# Designing an antibody Fv against a CSD domain-containing protein

The target was a CSD domain-containing protein from Alphaproteobacteria.

Target sequence: MKDEFESFAIGLESPPQGGFAITPDDGTDLPFVTRAINCGAAGTLHVTLANGSDVTLTIAAGIILPLRARRVWASGTTAAQIVGLH

Starting Fv, with heavy (HC) and light (LC) chains each numbered sequentially: VH: QVQLQESGPGLVKPSETLSLTCTVSGGSISSDYSSWGWIRQPPGKGLEWIGSILSTGDAQYNPSLKSRVTISVDTSKNQFSLKMNSMTAADTAVYYCARQDYYGLLVPDLDLWIVFDYWGQGTLVTVSS VL: QSALTQPPSVSGAPGQRVAISCTGSSANIGALDFVHWYQQLPRTAPKLLIYGNNKRPSGVPDRFSGSQSGTSASLVITGLQPEDEADYFCQSFDLSLAAQVFGTGTKVTVL

All structures were modeled, so every effect on binding is a prediction rather than a measurement.

## CDR-H1 and CDR-L3

Design 1 introduced HC S35T at a CDR-H1 position that had no consistent contact with the target. It was predicted to improve binding and replaced the starting Fv as the template. HC T35 only grazed target I63, but the Fv repositioned: HC L112 settled against target I64 and P66, while LC L95 left target V55. The added methyl group may have acted indirectly, by adjusting the neighboring loops.

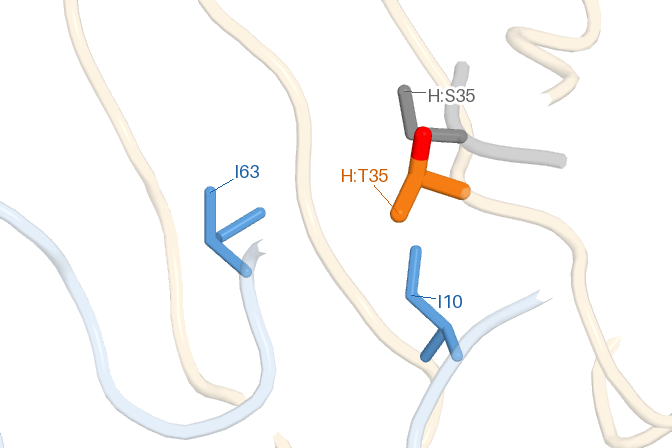
HC S35T near target I10 and I63, with the old side chain in gray, the new one in orange and target residues in blue. Only one of the repeated predictions is pictured each time, with dashes for its possible hydrogen bonds; some don't hold up in repeat predictions, and the text doesn't count them.

Design 2 combined HC S34Y, HC L110G and LC L95S. HC S34 had brushed target F8, the HC L110 backbone had hydrogen-bonded to target R35, and LC L95 had skimmed target L49, L57, P66 and L67. Binding was predicted to improve, and this became the template.

Neither HC Y34 nor HC G110 held a contact, but LC S95 rested against target L49. In the altered orientation, LC S96 met target V55, HC L105 met target P66, and the LC S26 backbone hydrogen-bonded to target N51. Losses included the HC D111 salt bridge to target R68. A smaller residue at LC 95 may have let CDR-L3 sit closer, although no substitution was tested alone.

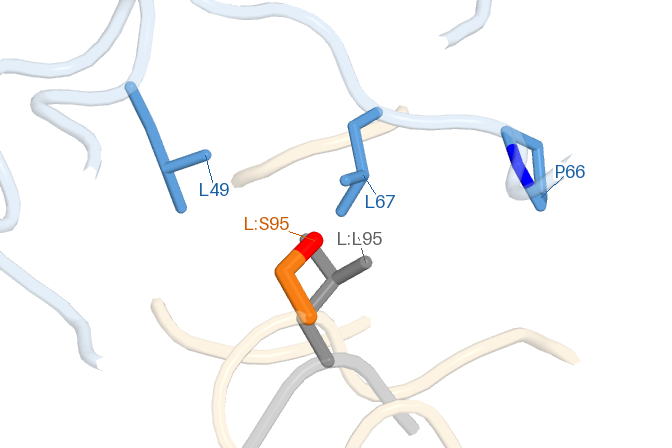
LC L95S with target L49, P66 and L67.

## Polar contacts around the hydrophobic loop

Design 3 carried HC D32E, HC Q60M and LC F93Y. HC D32 had grazed target K2 and D3, and LC F93 had covered target L65 and P66. HC Q60 had lain against target I63 and hydrogen-bonded to the backbone of target T58 and A60. The set was predicted to impair binding severely, and no reliable complex emerged. Methionine cannot replace the amide's hydrogen bonds, and tyrosine brings a hydroxyl to a nonpolar patch, so either could have contributed.

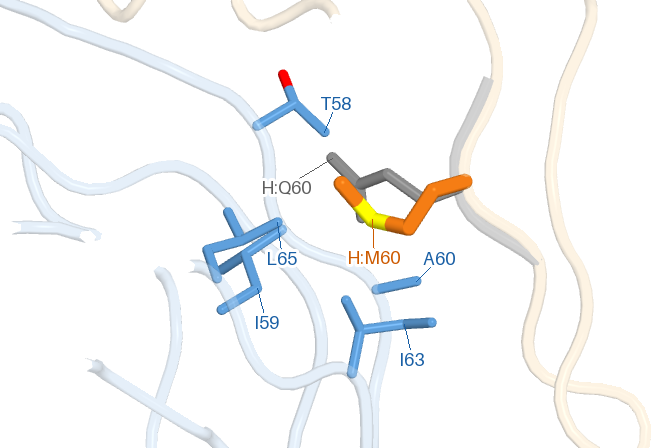
HC Q60M overlaid on the template's pose, with target T58, A60 and I63.

Design 4 made HC D32R, LC D33W and LC S95M, replacing the light touch on target K2 and D3, a salt bridge to target R68 and the contact with target L49, respectively. These were predicted to impair binding greatly, leaving the Fv's placement uncertain. Losing the charge pair was a plausible cause, as was the bulk of the new side chains.

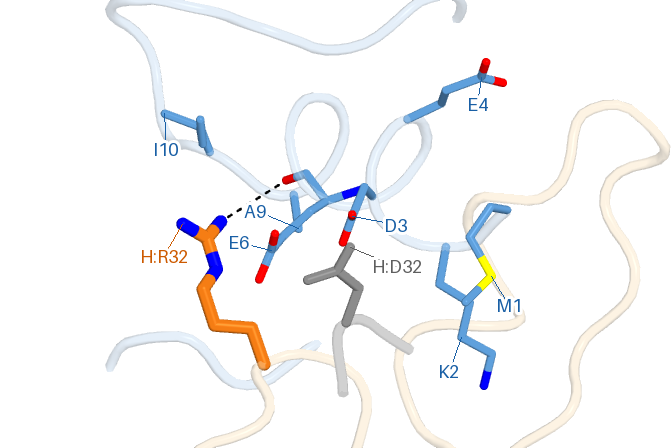
HC D32R near target K2, D3 and E4.

In design 5, HC D32G was joined by HC D58K and HC Y102S, whose original residues had leaned on target A61 and I64, respectively. The combination was predicted to impair binding sharply and gave no dependable structure. Charge reversal in CDR-H2 or reduced cover over target I64 might have been responsible.

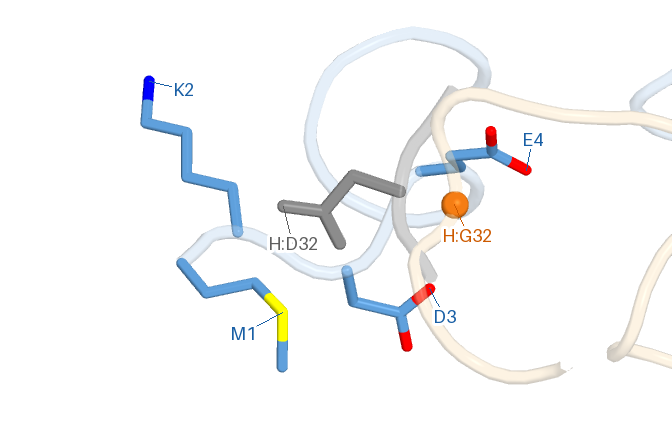
HC D32G overlaid on the template's pose, with target K2 and D3.

## The surface from target T58 to P66

Design 6 tested HC I114R alone, at a CDR-H3 residue that had sat against target P66. It was predicted to impair binding severely, with no trustworthy docking. Isoleucine suits proline's nonpolar ring, whereas a long, charged arginine would probably be costly to bury there.

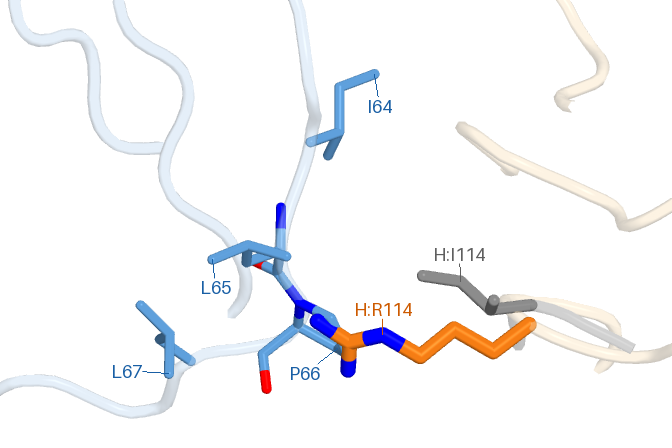
HC I114R overlaid on the template's pose, with target I64, L65, P66 and L67.

Design 7 brought together HC L54F, LC A31L and LC F93L. HC L54 had contacted target G62 and I63, LC A31 had brushed target L49, N51 and R68, and LC F93 had covered target L65 and P66. Together they were predicted to impair binding greatly, and the complex was poorly defined. All three positions stayed hydrophobic, which suggested that size and shape also mattered.

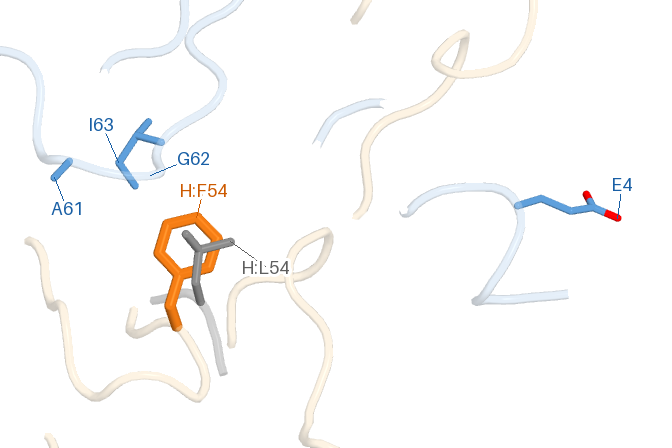
HC L54F with target A61, G62 and I63.

Design 8 contained HC Q60F, HC W113Y and LC S95L. HC Q60 had hydrogen-bonded to the backbone of target T58 and A60, HC W113 had grazed target R68, and LC S95 had met target L49. This design was predicted to impair binding substantially.

In the rearranged complex, HC F60 touched target A60 and I63 without hydrogen bonds, HC Y113 made no lasting contact, and LC L95 lay against target V55. HC D111 regained its salt bridge to target R68, but HC D58 left target A61 and HC L105 left target I64 and P66. The new contacts apparently did not compensate for the lost hydrogen bonds and packing.

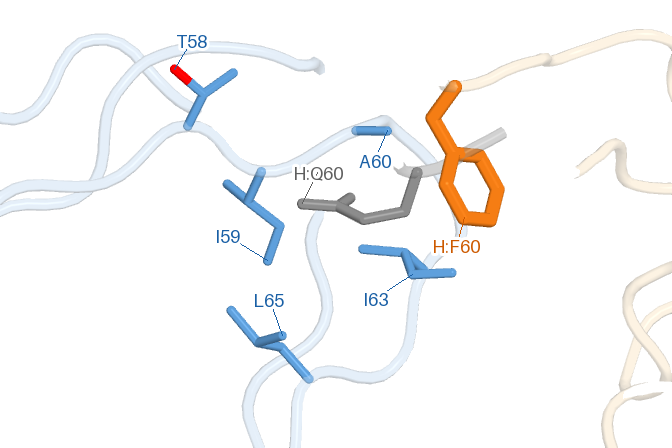
HC Q60F with target T58, A60 and I63.

## CDR-H3, CDR-L3 and the rim

Design 9 used HC Y102M, HC L106F and LC S95T. HC Y102 had touched target I64, HC L106 target F8 and I64, and LC S95 target L49. Predicted binding was essentially unchanged, so the template was kept. HC M102 retained target I64, LC T95 reached target L49 and L67, and HC F106 merely skimmed target S14 and P15. The Fv moved, separating HC L105 from target P66 and LC S96 from target V55. Gains and losses may have balanced.

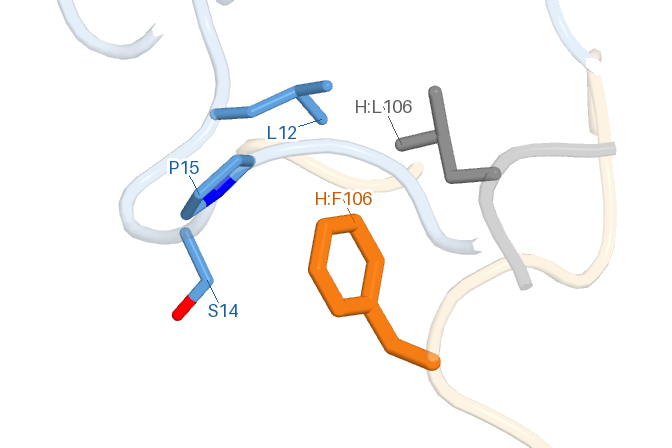
HC L106F near target L12, S14 and P15, with the earlier binder overlaid on the new pose.

In design 10, LC A98Y replaced an alanine that had nestled against target L57. This one substitution was predicted to impair binding severely, and the Fv could not be placed reliably. A space suited to a methyl group probably had no room for an aromatic ring.

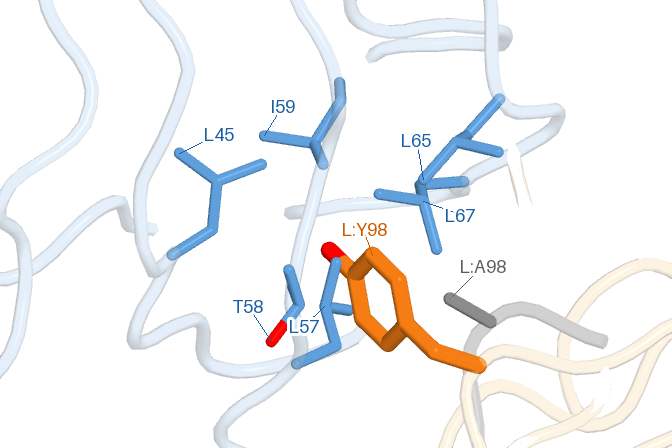
LC A98Y overlaid on the template's pose, with target L57, I59 and L65.

Design 11 comprised HC D58S, HC L105F and LC D33E. HC D58 had touched target A61, and LC D33 had paired with target R68. HC L105 had contacted target A36, I64 and P66, with a backbone hydrogen bond to target R35. Binding was predicted to be greatly impaired, with no credible complex. Glutamate's extra length could have disturbed the salt bridge despite keeping the charge, but either HC substitution could also explain the result.

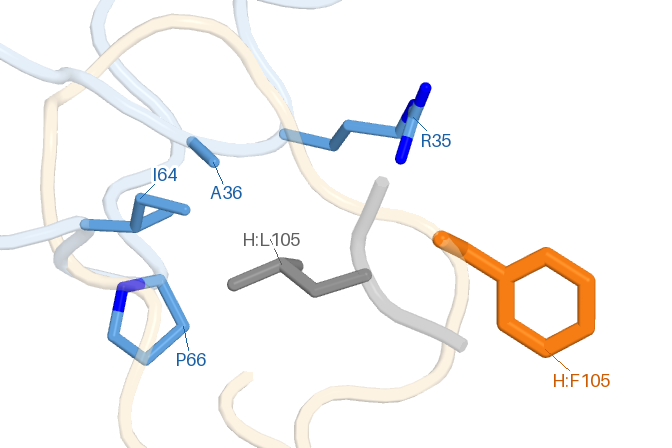
HC L105F overlaid on the template's pose, with target R35, A36, I64 and P66.

## The light chain facing target N51 and L65 to R68

Design 12 isolated LC F93L, at the ring covering target L65 and P66. It was predicted to impair binding severely and left the docking unresolved. Leucine probably could not reproduce phenylalanine's broad, flat surface. This substitution might have been enough to account for design 7.

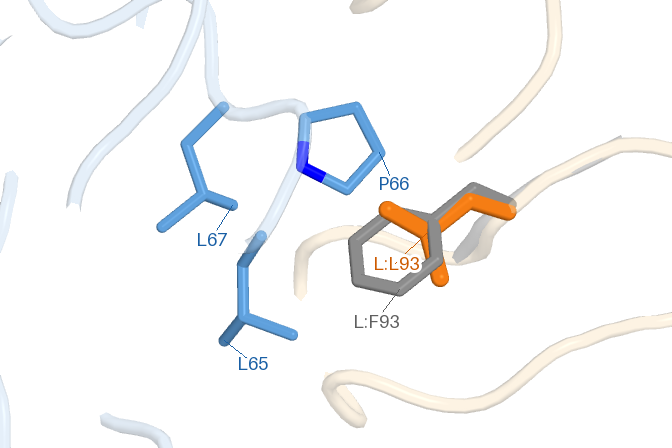
LC F93L overlaid on the template's pose, with target L65, P66 and L67.

Design 13 made only LC A31N, where alanine had lightly touched target L49, N51 and R68. It was predicted to impair binding sharply, and no convincing complex formed. Such faint contacts explained little, but the results with both asparagine and leucine were consistent with limited room.

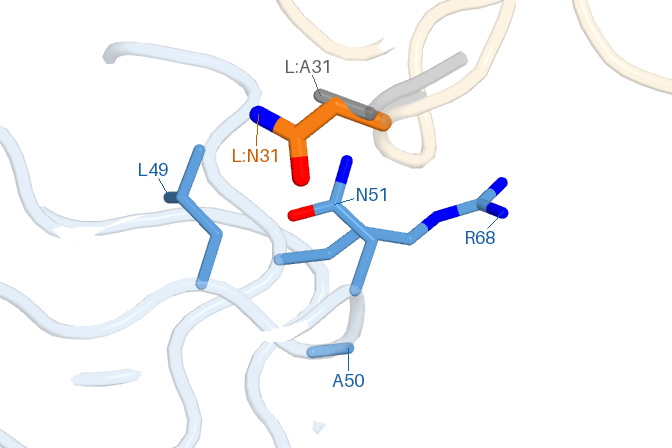
LC A31N overlaid on the template's pose, with target L49, N51 and R68.

Design 14 grouped HC Y33L, HC L105A and LC D33G. HC Y33 had lacked a regular partner, HC L105 had contacted target R35, A36, I64 and P66, and LC D33 had paired with target R68. The group was predicted to impair binding heavily, leaving the orientation in doubt. Removing hydrophobic surface and a salt bridge together was a likely cause.

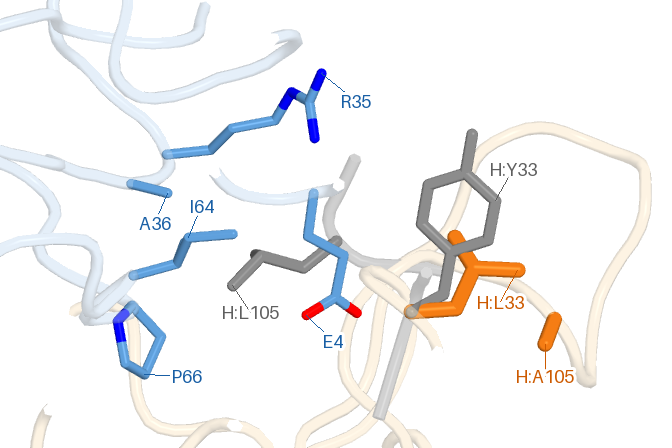
HC L105A and HC Y33L overlaid on the template's pose, with target R35, A36, I64 and P66.

## The heavy-chain edge and target I64

Design 15 introduced HC D32H, HC Y33W and HC Y102E. HC D32 had grazed target K2 and D3, HC Y33 had been unpartnered, and HC Y102 had rested on target I64. Binding was predicted to stay about the same, and the template stood. HC W33 lay against target K2 and F5, while HC H32 and HC E102 only brushed target A9 and I64, respectively. The tryptophan may have offset looser contact at target I64, and aspartate appeared dispensable at HC 32.

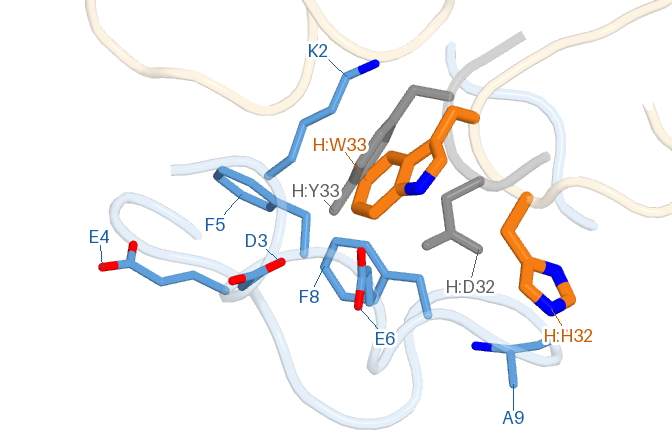
HC Y33W and HC D32H with target K2, F5 and A9.

Design 16 placed HC Y102E, HC Y103V and HC V107D in CDR-H3. HC Y102 had touched target I64, HC Y103 had made no persistent contact, and the HC V107 backbone had hydrogen-bonded to target R35. The trio was predicted to improve binding and became the template.

HC E102 both lay against target I64 and hydrogen-bonded to its backbone. HC V103 and HC D107 had no stable partners, and HC L105 lost its hydrogen bond to target R35. Glutamate can offer both nonpolar carbons and a hydrogen-bond acceptor, but it had brought no net gain in design 15, so the accompanying substitutions may have helped position it.

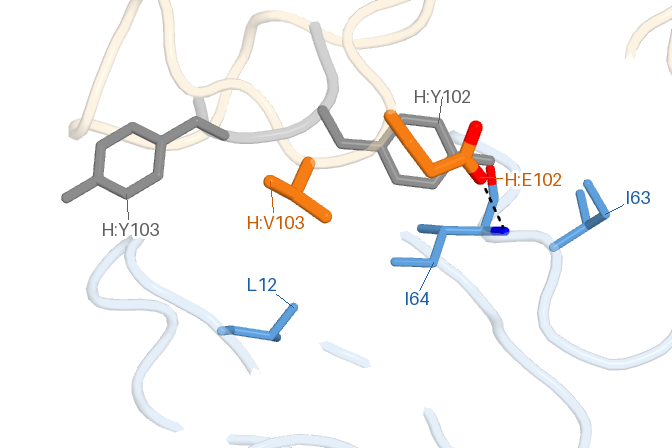
HC Y102E and HC Y103V with target L12, I63 and I64.

## Target R35 and the P66 region

Design 17 carried HC P108V, HC D111Y and LC L32F. HC P108 had held no contact, HC D111 had formed a salt bridge with target R35, and LC L32 had spanned target P66, L67 and R68. These were predicted to impair binding severely, and no reliable arrangement was found. The lost charge, a looser CDR-H3 or crowding by phenylalanine could each have contributed.

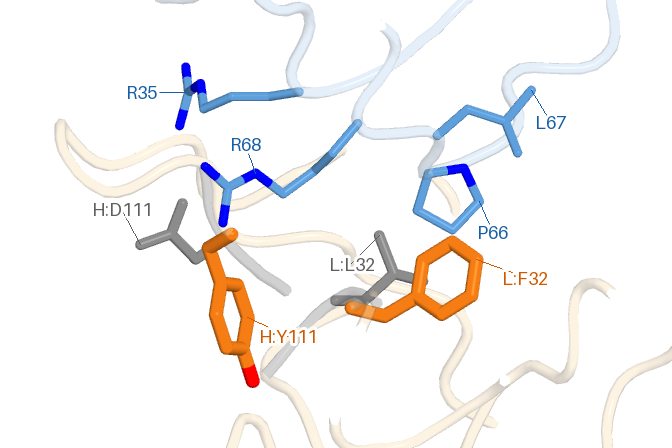
LC L32F and HC D111Y overlaid on the template's pose, with target R35, P66, L67 and R68.

Design 18 combined HC Y33F, HC L105R and LC F93Y. Neither HC residue had a consistent contact in this template, while LC F93 still covered target L65 and P66. Binding was predicted to be greatly impaired, and the complex remained uncertain. Suspicion fell on the hydroxyl added at LC 93, shared with design 3, although it was never tested alone.

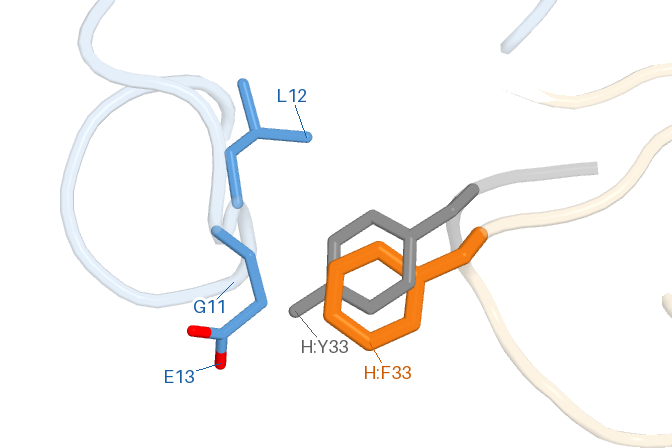
HC Y33F overlaid on the template's pose, with target G11, L12 and E13.

## What the target favors

Design 16 was the best overall, with a confidently modeled interface and much better predicted binding than the starting Fv. It carried HC S34Y, S35T, Y102E, Y103V, V107D and L110G, together with LC L95S.

Final sequences: VH: QVQLQESGPGLVKPSETLSLTCTVSGGSISSDYYTWGWIRQPPGKGLEWIGSILSTGDAQYNPSLKSRVTISVDTSKNQFSLKMNSMTAADTAVYYCARQDEVGLLDPDGDLWIVFDYWGQGTLVTVSS VL: QSALTQPPSVSGAPGQRVAISCTGSSANIGALDFVHWYQQLPRTAPKLLIYGNNKRPSGVPDRFSGSQSGTSASLVITGLQPEDEADYFCQSFDSSLAAQVFGTGTKVTVL

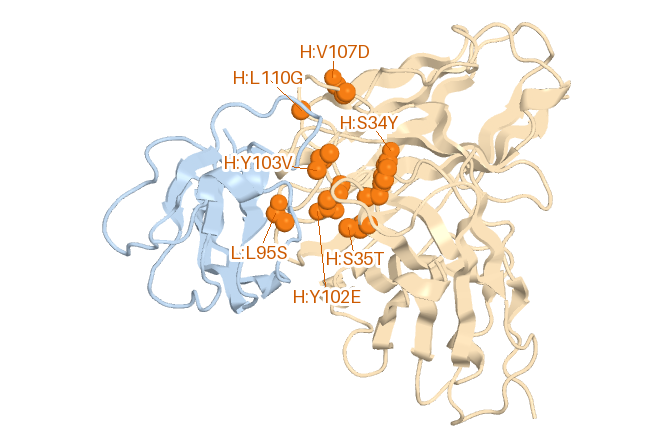
The whole final complex, with the target in pale blue, the binder in pale orange and side chains that differ from the start as orange spheres.

The predictions favored closely fitted nonpolar cover over the target loop from G62 to L67. Target P66 was central, surrounded by HC W113 and I114 and LC L32, F34 and F93, while HC L54 covered target G62 and I63. Single substitutions gave the clearest support for isoleucine at HC 114, phenylalanine at LC 93 and alanine at LC 31 and 98.

Around this core, the predictions favored side chains able to hydrogen-bond to the target backbone: HC Q60 at target T58 and A60, and HC E102 at target I64. They also favored aspartates at LC 33 and HC 111, opposite target R68 and R35, and serine or threonine at LC 95 near target L49. These preferences were less certain because they came from combined substitutions.

The models argued against putting a charge at HC 114, trading the LC 93 ring for leucine, enlarging the two alanines, or giving up the salt bridges and HC Q60's hydrogen bonds for extra bulk.